Engineer: What is the target?

Analyst: The DNA-binding protein HU from Campylobacter, or possibly one domain of it. The site spans helical surfaces, strands and loops.

Engineer: Here is the target: MADIRNLANRVYEKDTRVKHFLCKYEFQDLVKSIFEEIKEITLKEGDTLYIGNLGKFYLKNRKGVTPFNKKPYDTTTLDLKLYKRFRIKK

And the starting binder, a 74-residue minibinder: HSPKFKREAREFLEEMKEEEKEEIADLIEDMNDDLKEAGSDKDKKEIIKGYNNGMRLTRMIYRKLGKLIAKKAQ

In silico complex, binder last:
């Protein structure tokens, strides 16, 4: 399973400019701060965020009652919607 | 760091400025494409806000990387 540290290391090992100037730790911290900003914009501020080479992050609300025990629910999730050019057709 | 390394760091800083401009221009192009398909003024406002957030994130990334590289140019 990949995590944010593993993702940063994969990029670091491939990018000759980053490797030339930064140590692995400095780059890991940069990547972590990018994801913290994504959380700030979406989870804290409640905004949509477009990533030009991927799609958008946005909050999705679901309200209703459960069918069996009639319990109310009101949940929020952070979702990603890919641009059409990146969707895999089956 | 060597004088060559410091010069290379300064050159990279200048390259990053141009790369940031290109990334922002790409976001604006994508925004304009999405606005063409928007059905309401409310949808348009949400698209603009979302792309403004994307540009804010882009500027933050280049600022943080630029600070790290600037330390290498000193």
């Amino acid at each position: 399973m990949a995590d944010i540290r593993n993702l940063a290391n994969r990029v670091y090992e491939k990018d000759t400019r980053v490797k030339h100037f930064l140590c692995k730790y400095e780059f890991q911290d940069l990547v972590k701060s990018i994801f913290e900003e994504i959380k700030e914009i979406t989870l804290k501020e409640g905004d949509t965020l477009y990533i030009g080479n991927l799609g958008k992050f946005y909050l999705k609300n679901r309200k209703g009652v459960t069918p069996f025990n009639k319990k109310p629910y009101d949940t929020t999730t952070l979702d990603l919607k890919l641009y059409k050019r990146f969707r895999i057709k089956k | 760091h060597s004088p060559k390394f410091k010069r290379e760091a300064r050159e990279f800083l200048e390259e990053m400025k141009e790369e940031e401009k290109e990334e922002i221009a790409d976001l604006i192009e994508d925004m304009n494409d999405d606005l063409k398909e928007a059905g309401s003024d409310k949808d348009k406002k949400e698209i603009i806000k979302g792309y403004n957030n994307g540009m804010r994130l882009t500027r933050m990334i280049y600022r943080k990387l630029g600070k790290l590289i600037a330390k290498k140019a000193q």

Analyst: All structures and binding outcomes here are computed, not measured. Each candidate is compared with the incumbent, the best binder so far.

Engineer: What does R56L+L57V+K64A+K72G do to the binder?

Analyst: It is expected to reduce affinity. Salt bridges to target Glu45 and Glu26 vanish, and the shorter Val57 keeps target Leu49 but loses Glu37 and Ile38. Ala64 only grazes the target's Leu30.

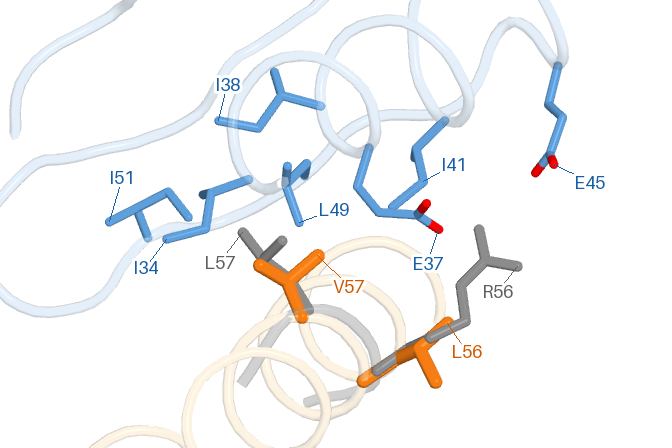
L57V and R56L near target Glu37, Glu45 and Leu49, with old side chains gray, new ones orange and target residues blue. Throughout, dashed lines are the polar contacts of just the one model drawn; a bond that most other predictions lack is treated as absent in the text.

Engineer: And F12Y+M16L+E29R?

Analyst: This is expected to enhance affinity and becomes the incumbent. On the binder's first helix, Tyr12 rests against target Arg17 and Phe21, as phenylalanine did. The other two positions make no lasting contact, so the interface leaves the gain unexplained.

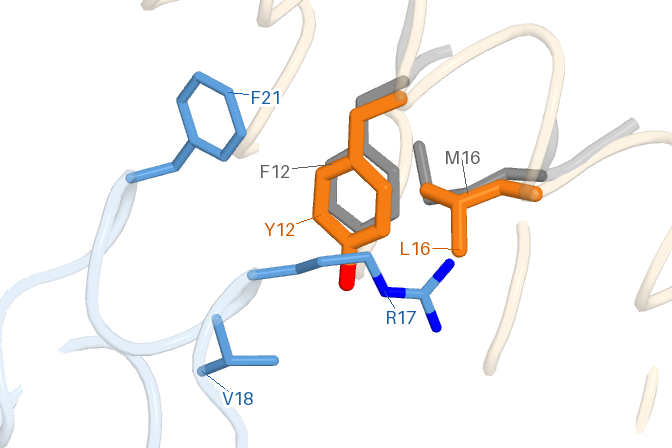
F12Y and M16L beside target Arg17, Val18 and Phe21.

Engineer: What about F5L+Y12V+R29E?

Analyst: Predicted affinity is essentially unchanged, and the incumbent stays. Binder Leu5 loses target His20 but keeps Phe21, while Val12 still meets Arg17 and Phe21. Smaller hydrophobic side chains seem tolerable here.

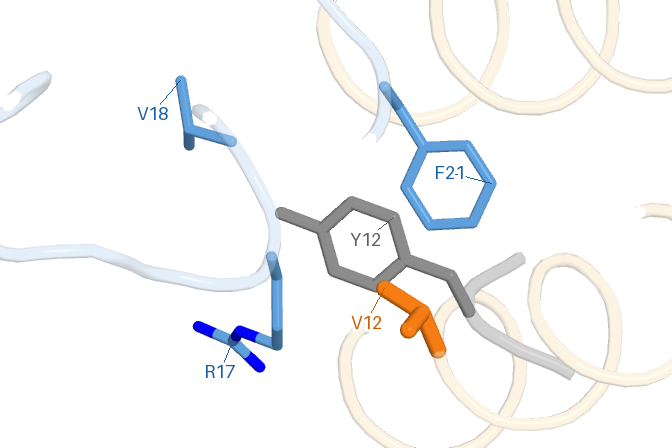
Y12V beside target Arg17, Val18 and Phe21.

Engineer: Y12R+Y51W+K72M?

Analyst: Expect reduced affinity. Binder Arg12 puts positive charge beside target Arg17, which probably repels it. On the second helix, Trp51 trades a hydrogen bond to target Tyr83 for packing, and Met72 cannot form the salt bridge to target Glu26.

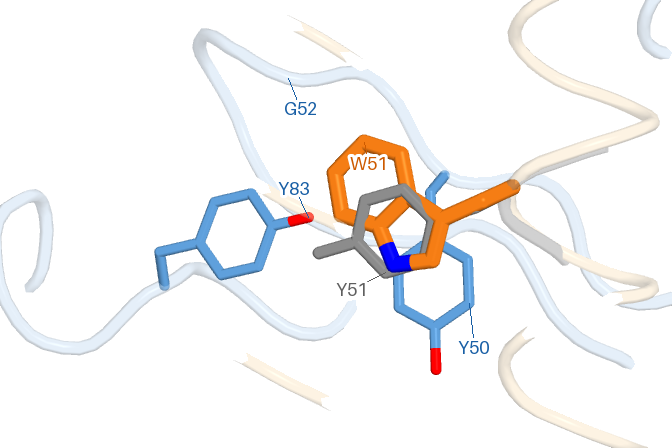
Y51W with target Tyr50, Gly52 and Tyr83.

Engineer: How does E20N+D34L+Y51F+L65K fare?

Analyst: Enhanced affinity is expected, making it the new incumbent. Binder Leu34 packs against target Tyr50, which aspartate only brushed. Phe51 gives up the hydrogen bond but lies against target Tyr50 and Tyr83, whose rings plausibly favor nonpolar neighbors. Lys65 still touches target Leu30, and position 20 stays off the interface. No single replacement can take the credit.

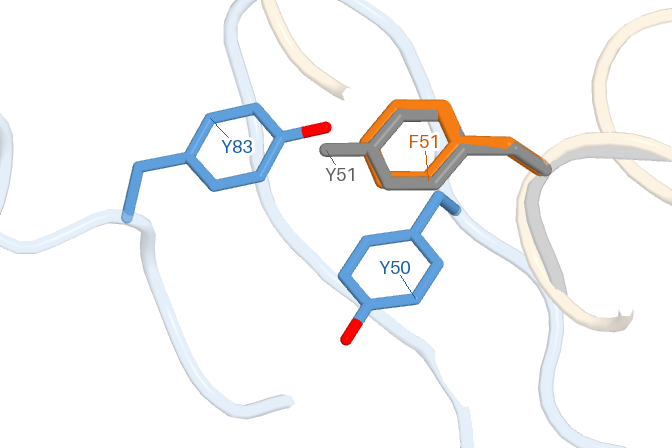
Y51F with target Tyr50 and Tyr83.

Engineer: Now A9G+Y12R+L34F?

Analyst: Affinity is expected to fall sharply, and no reliable bound arrangement emerges. In the incumbent, binder Ala9 and Tyr12 cover target Phe21, and Leu34 meets target Tyr50. Glycine may loosen the helix, and arginine may again repel target Arg17.

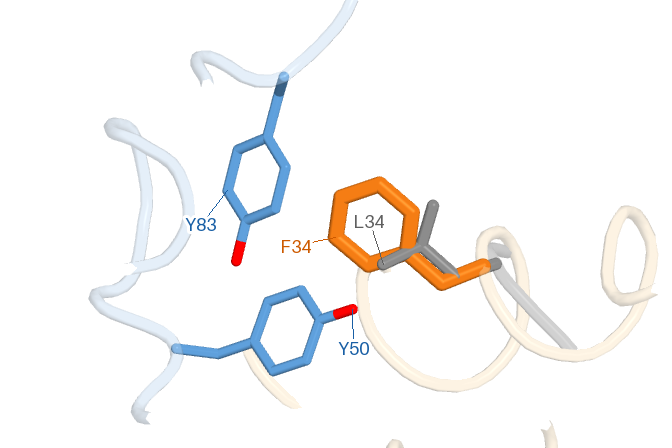
L34F near target Tyr50 and Tyr83, with the variant laid onto the earlier design's pose.

Engineer: What happens with F51V+I69V+K72T?

Analyst: Little change in affinity is expected, so the incumbent remains. Binder Val51 loses target Tyr83, and Val69 loses target Leu22. Thr72 exchanges the bridge to target Glu26 for packing and a backbone hydrogen bond at Phe21. New contacts, including binder Asp30 to target Tyr83, may compensate.

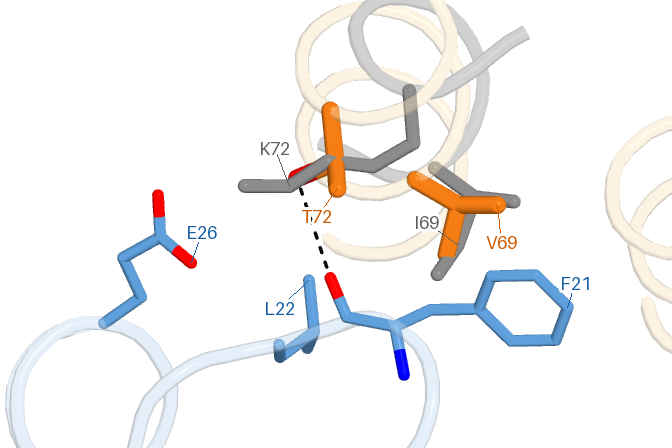
K72T and I69V near target Phe21, Leu22 and Glu26.

Engineer: E15G+E37D+R56A+L57M?

Analyst: A large reduction in affinity is predicted, with the binder's placement uncertain. Gly15 cannot pair with target Arg17, nor Ala56 with target Glu37 and Glu45, so lost salt bridges are a plausible cause.

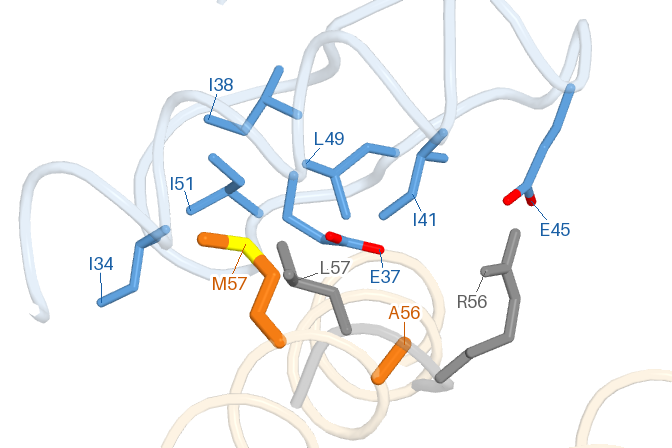
L57M and R56A near target Glu37, Glu45 and Leu49.

Engineer: And Y12D+L34I+F51Y?

Analyst: It is expected to reduce affinity greatly, with no dependable pose. Aspartate might seem a partner for target Arg17, but binder Tyr12 also covers target Phe21, which a short, charged group probably does poorly. The other replacements disturb positions that faced target Tyr50.

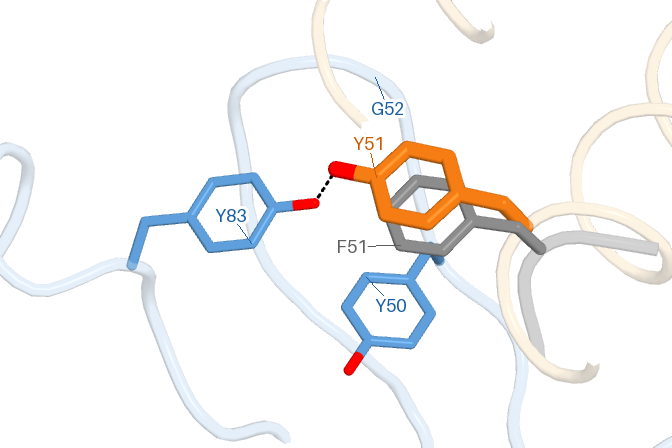
F51Y with target Tyr50, Gly52 and Tyr83.

Engineer: What about E8D+A9V+E15A+E46G?

Analyst: Expected affinity drops steeply, and the complex is too uncertain to interpret. Binder Glu8 hydrogen-bonded to target His20, which aspartate may not reach. Valine may crowd target Phe21, and Ala15 has no charge to offer target Arg17.

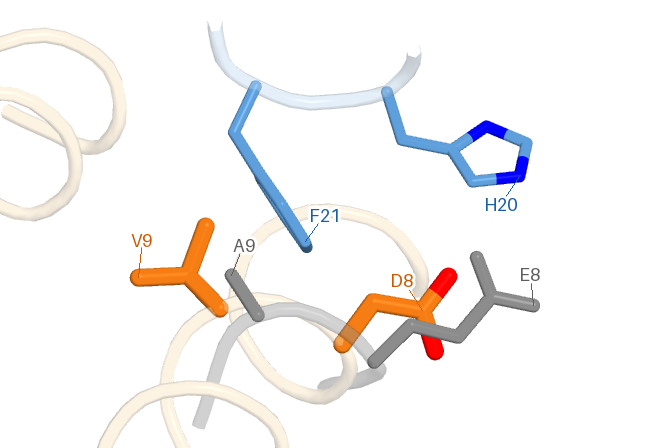
E8D and A9V beside target His20 and Phe21.

Engineer: F5I+E46W+K49N+M60T?

Analyst: Much reduced affinity is expected, again without a trustworthy pose. Binder Phe5 lay against target His20 and Phe21, Lys49 paired with target Asp47, and Met60 touched target Glu37. Losing that charge pair could matter, as could adding two β-branched residues, which suit helices poorly.

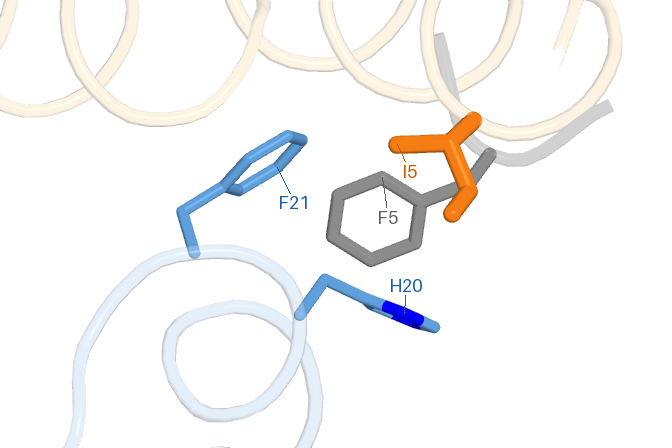
F5I beside target His20 and Phe21.

Engineer: How about E23D+T58N+G66S?

Analyst: This candidate is expected to enhance affinity and takes over as incumbent. None of the three positions steadily touches the target, before or after. However, binder Asp26 now hydrogen-bonds to target Asn53, and binder Leu27 meets target Gly52, suggesting an indirect shift in how the first helix sits.

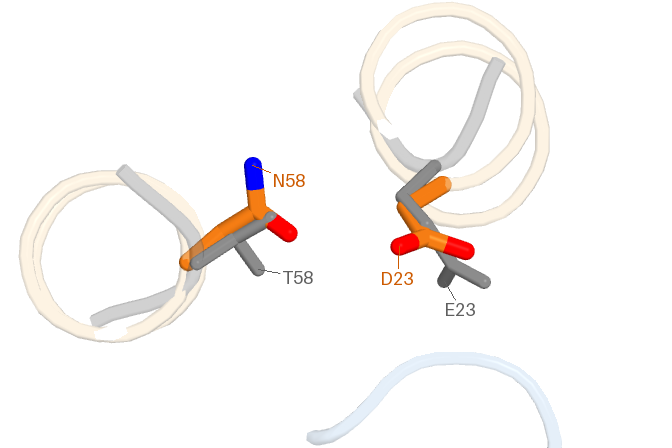
E23D and T58N, with no target residue close enough to draw.

Engineer: What does E15N+G50S+R56K do?

Analyst: It is expected to reduce affinity substantially. Binder Asn15 loses the bridge to target Arg17, although binder Glu19 forms one. Ser50 bonds to target Thr48's backbone but loses glycine's backbone pairing with target Tyr50. Lys56 keeps only Glu37 of arginine's three target partners, and the contacts with target Gly52 and Asn53 disappear.

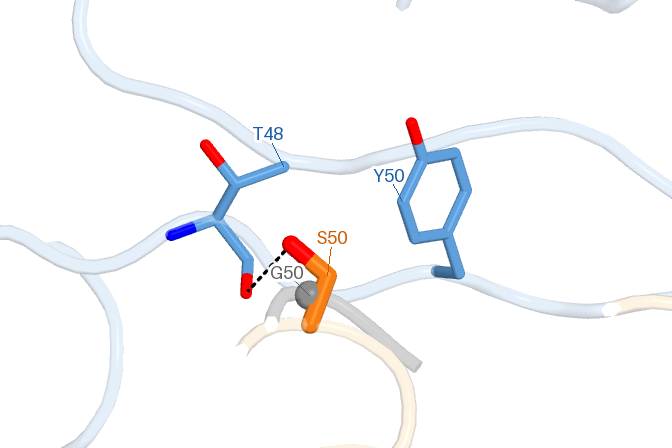
G50S with target Thr48 and Tyr50.

Engineer: F5K+F51Y+R56K?

Analyst: Predicted affinity falls a long way. Binder Lys5 loses target His20, while Tyr51 regains the hydrogen bond to target Tyr83. Lys56 scarcely reaches target Glu37 and misses Glu45 and Ile41, suggesting that arginine's length and broad charged tip matter. The target's Gly52 and Asn53 are released again.

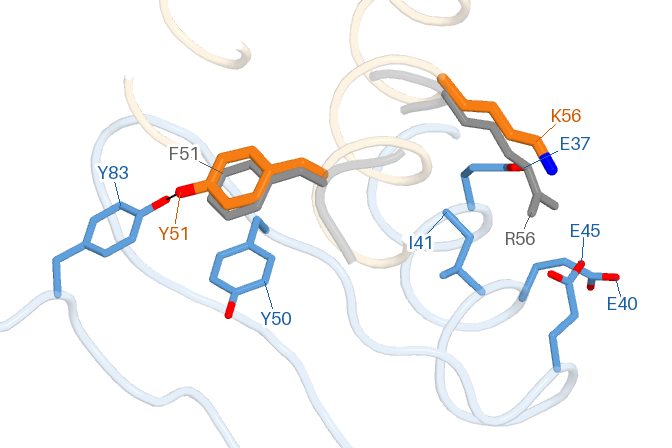
R56K and F51Y near target Glu37, Glu45, Tyr50 and Tyr83.

Engineer: And E8Y+Y12W+D26Y+L34Y?

Analyst: A marked reduction in affinity is expected. Binder Trp12 adds contact with target Val18, and Tyr34 keeps both target tyrosines, but Tyr8 and Tyr26 lose hydrogen bonds to target His20 and Asn53. Extra aromatic bulk apparently does not replace those polar partners.

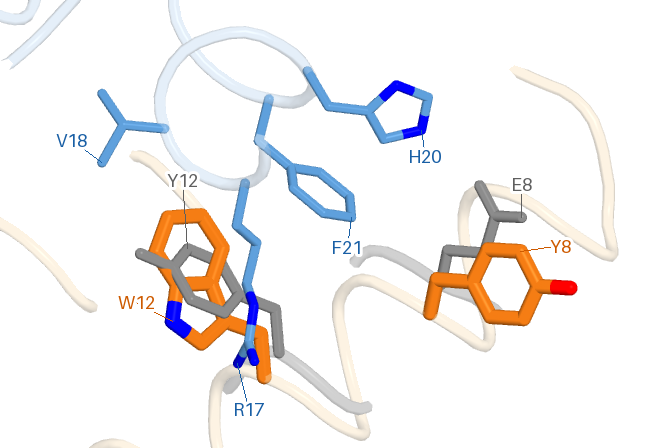
Y12W and E8Y near target Arg17, Val18, His20 and Phe21.

Engineer: What about F5Y+F51Y+L68R?

Analyst: This is expected to reduce affinity considerably. Binder Tyr5 preserves the packing on target His20 and Phe21, and Tyr51 hydrogen-bonds to target Tyr83. Arg68 gains a salt bridge to target Asp29 but abandons Leu22. That lost packing, along with lost contacts at target Gly52 and Asn53, may outweigh the new bonds.

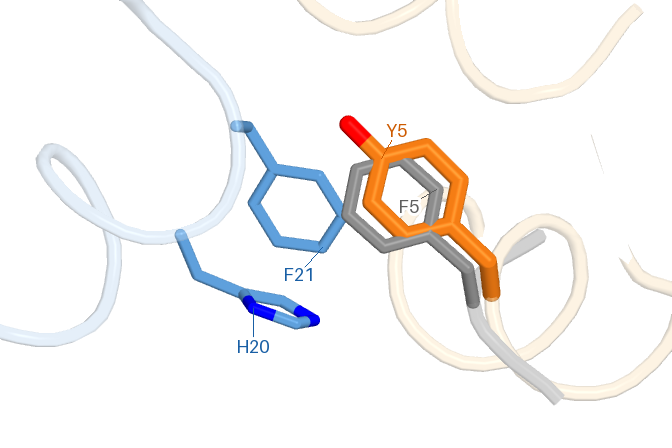
F5Y beside target His20 and Phe21.

Engineer: D26Y+D30E+G50N?

Analyst: Expect greatly reduced affinity. Binder Tyr26 leaves target Asn53, and Glu30 loses aspartate's contacts with target Asn53, Tyr83 and Arg85 despite carrying the same charge. Asn50 still bonds to target Tyr50's backbone, but binder Leu34 loses both target tyrosines, suggesting a displaced first helix.

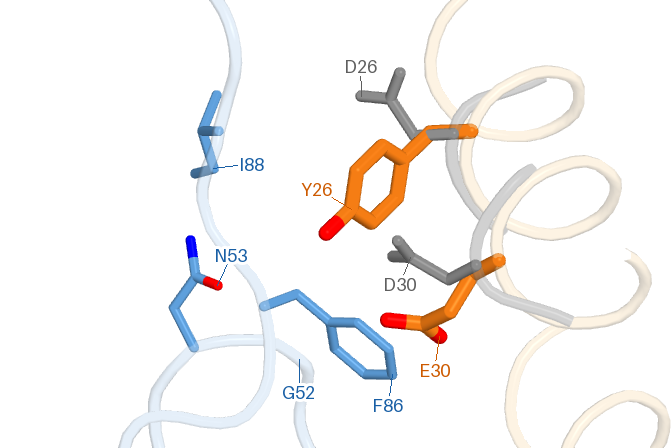
D30E and D26Y near target Gly52 and Asn53, with the old binder laid onto the new pose.

Engineer: Which design is best overall?

Analyst: The one carrying F12Y+M16L+E29R, E20N+D34L+Y51F+L65K and E23D+T58N+G66S. It is expected to enhance affinity greatly over the start, and its interface is confidently predicted.

Its sequence is: HSPKFKREAREYLEELKEENKEDIADLIRDMNDLLKEAGSDKDKKEIIKGFNNGMRLNRMIYRKKSKLIAKKAQ

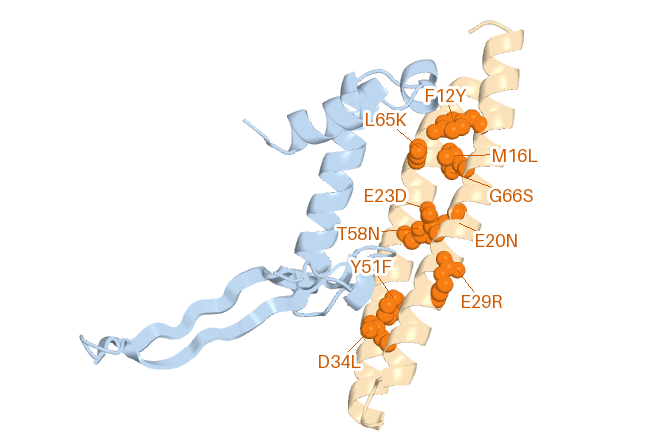
The whole final complex, with the target pale blue, the binder pale orange and side chains that differ from the start as orange spheres.

Engineer: What does this target want from a binder?

Analyst: The predictions favor nonpolar cover for target Phe21 from binder Phe5, Ala9, Tyr12 and Ile69, and for target Tyr50 and Tyr83 from binder Leu34 and Phe51. Binder Leu57, Met60, Ile61 and Leu68 extend the packing, and Gly50 pairs with the target's strand.

Around these, they favor well-fitted polar partners, binder first: Glu8 with His20, Glu15 with Arg17, Asp26 with Asn53, Asp30 with Arg85, Lys49 with Asp47, and Arg56 with Glu37 and Glu45.

They disfavor charge at binder position 12, tyrosine at 26, a return to tyrosine at 51, and even like-charge swaps at 30 and 56. Because replacements always come in groups, each preference remains an inference.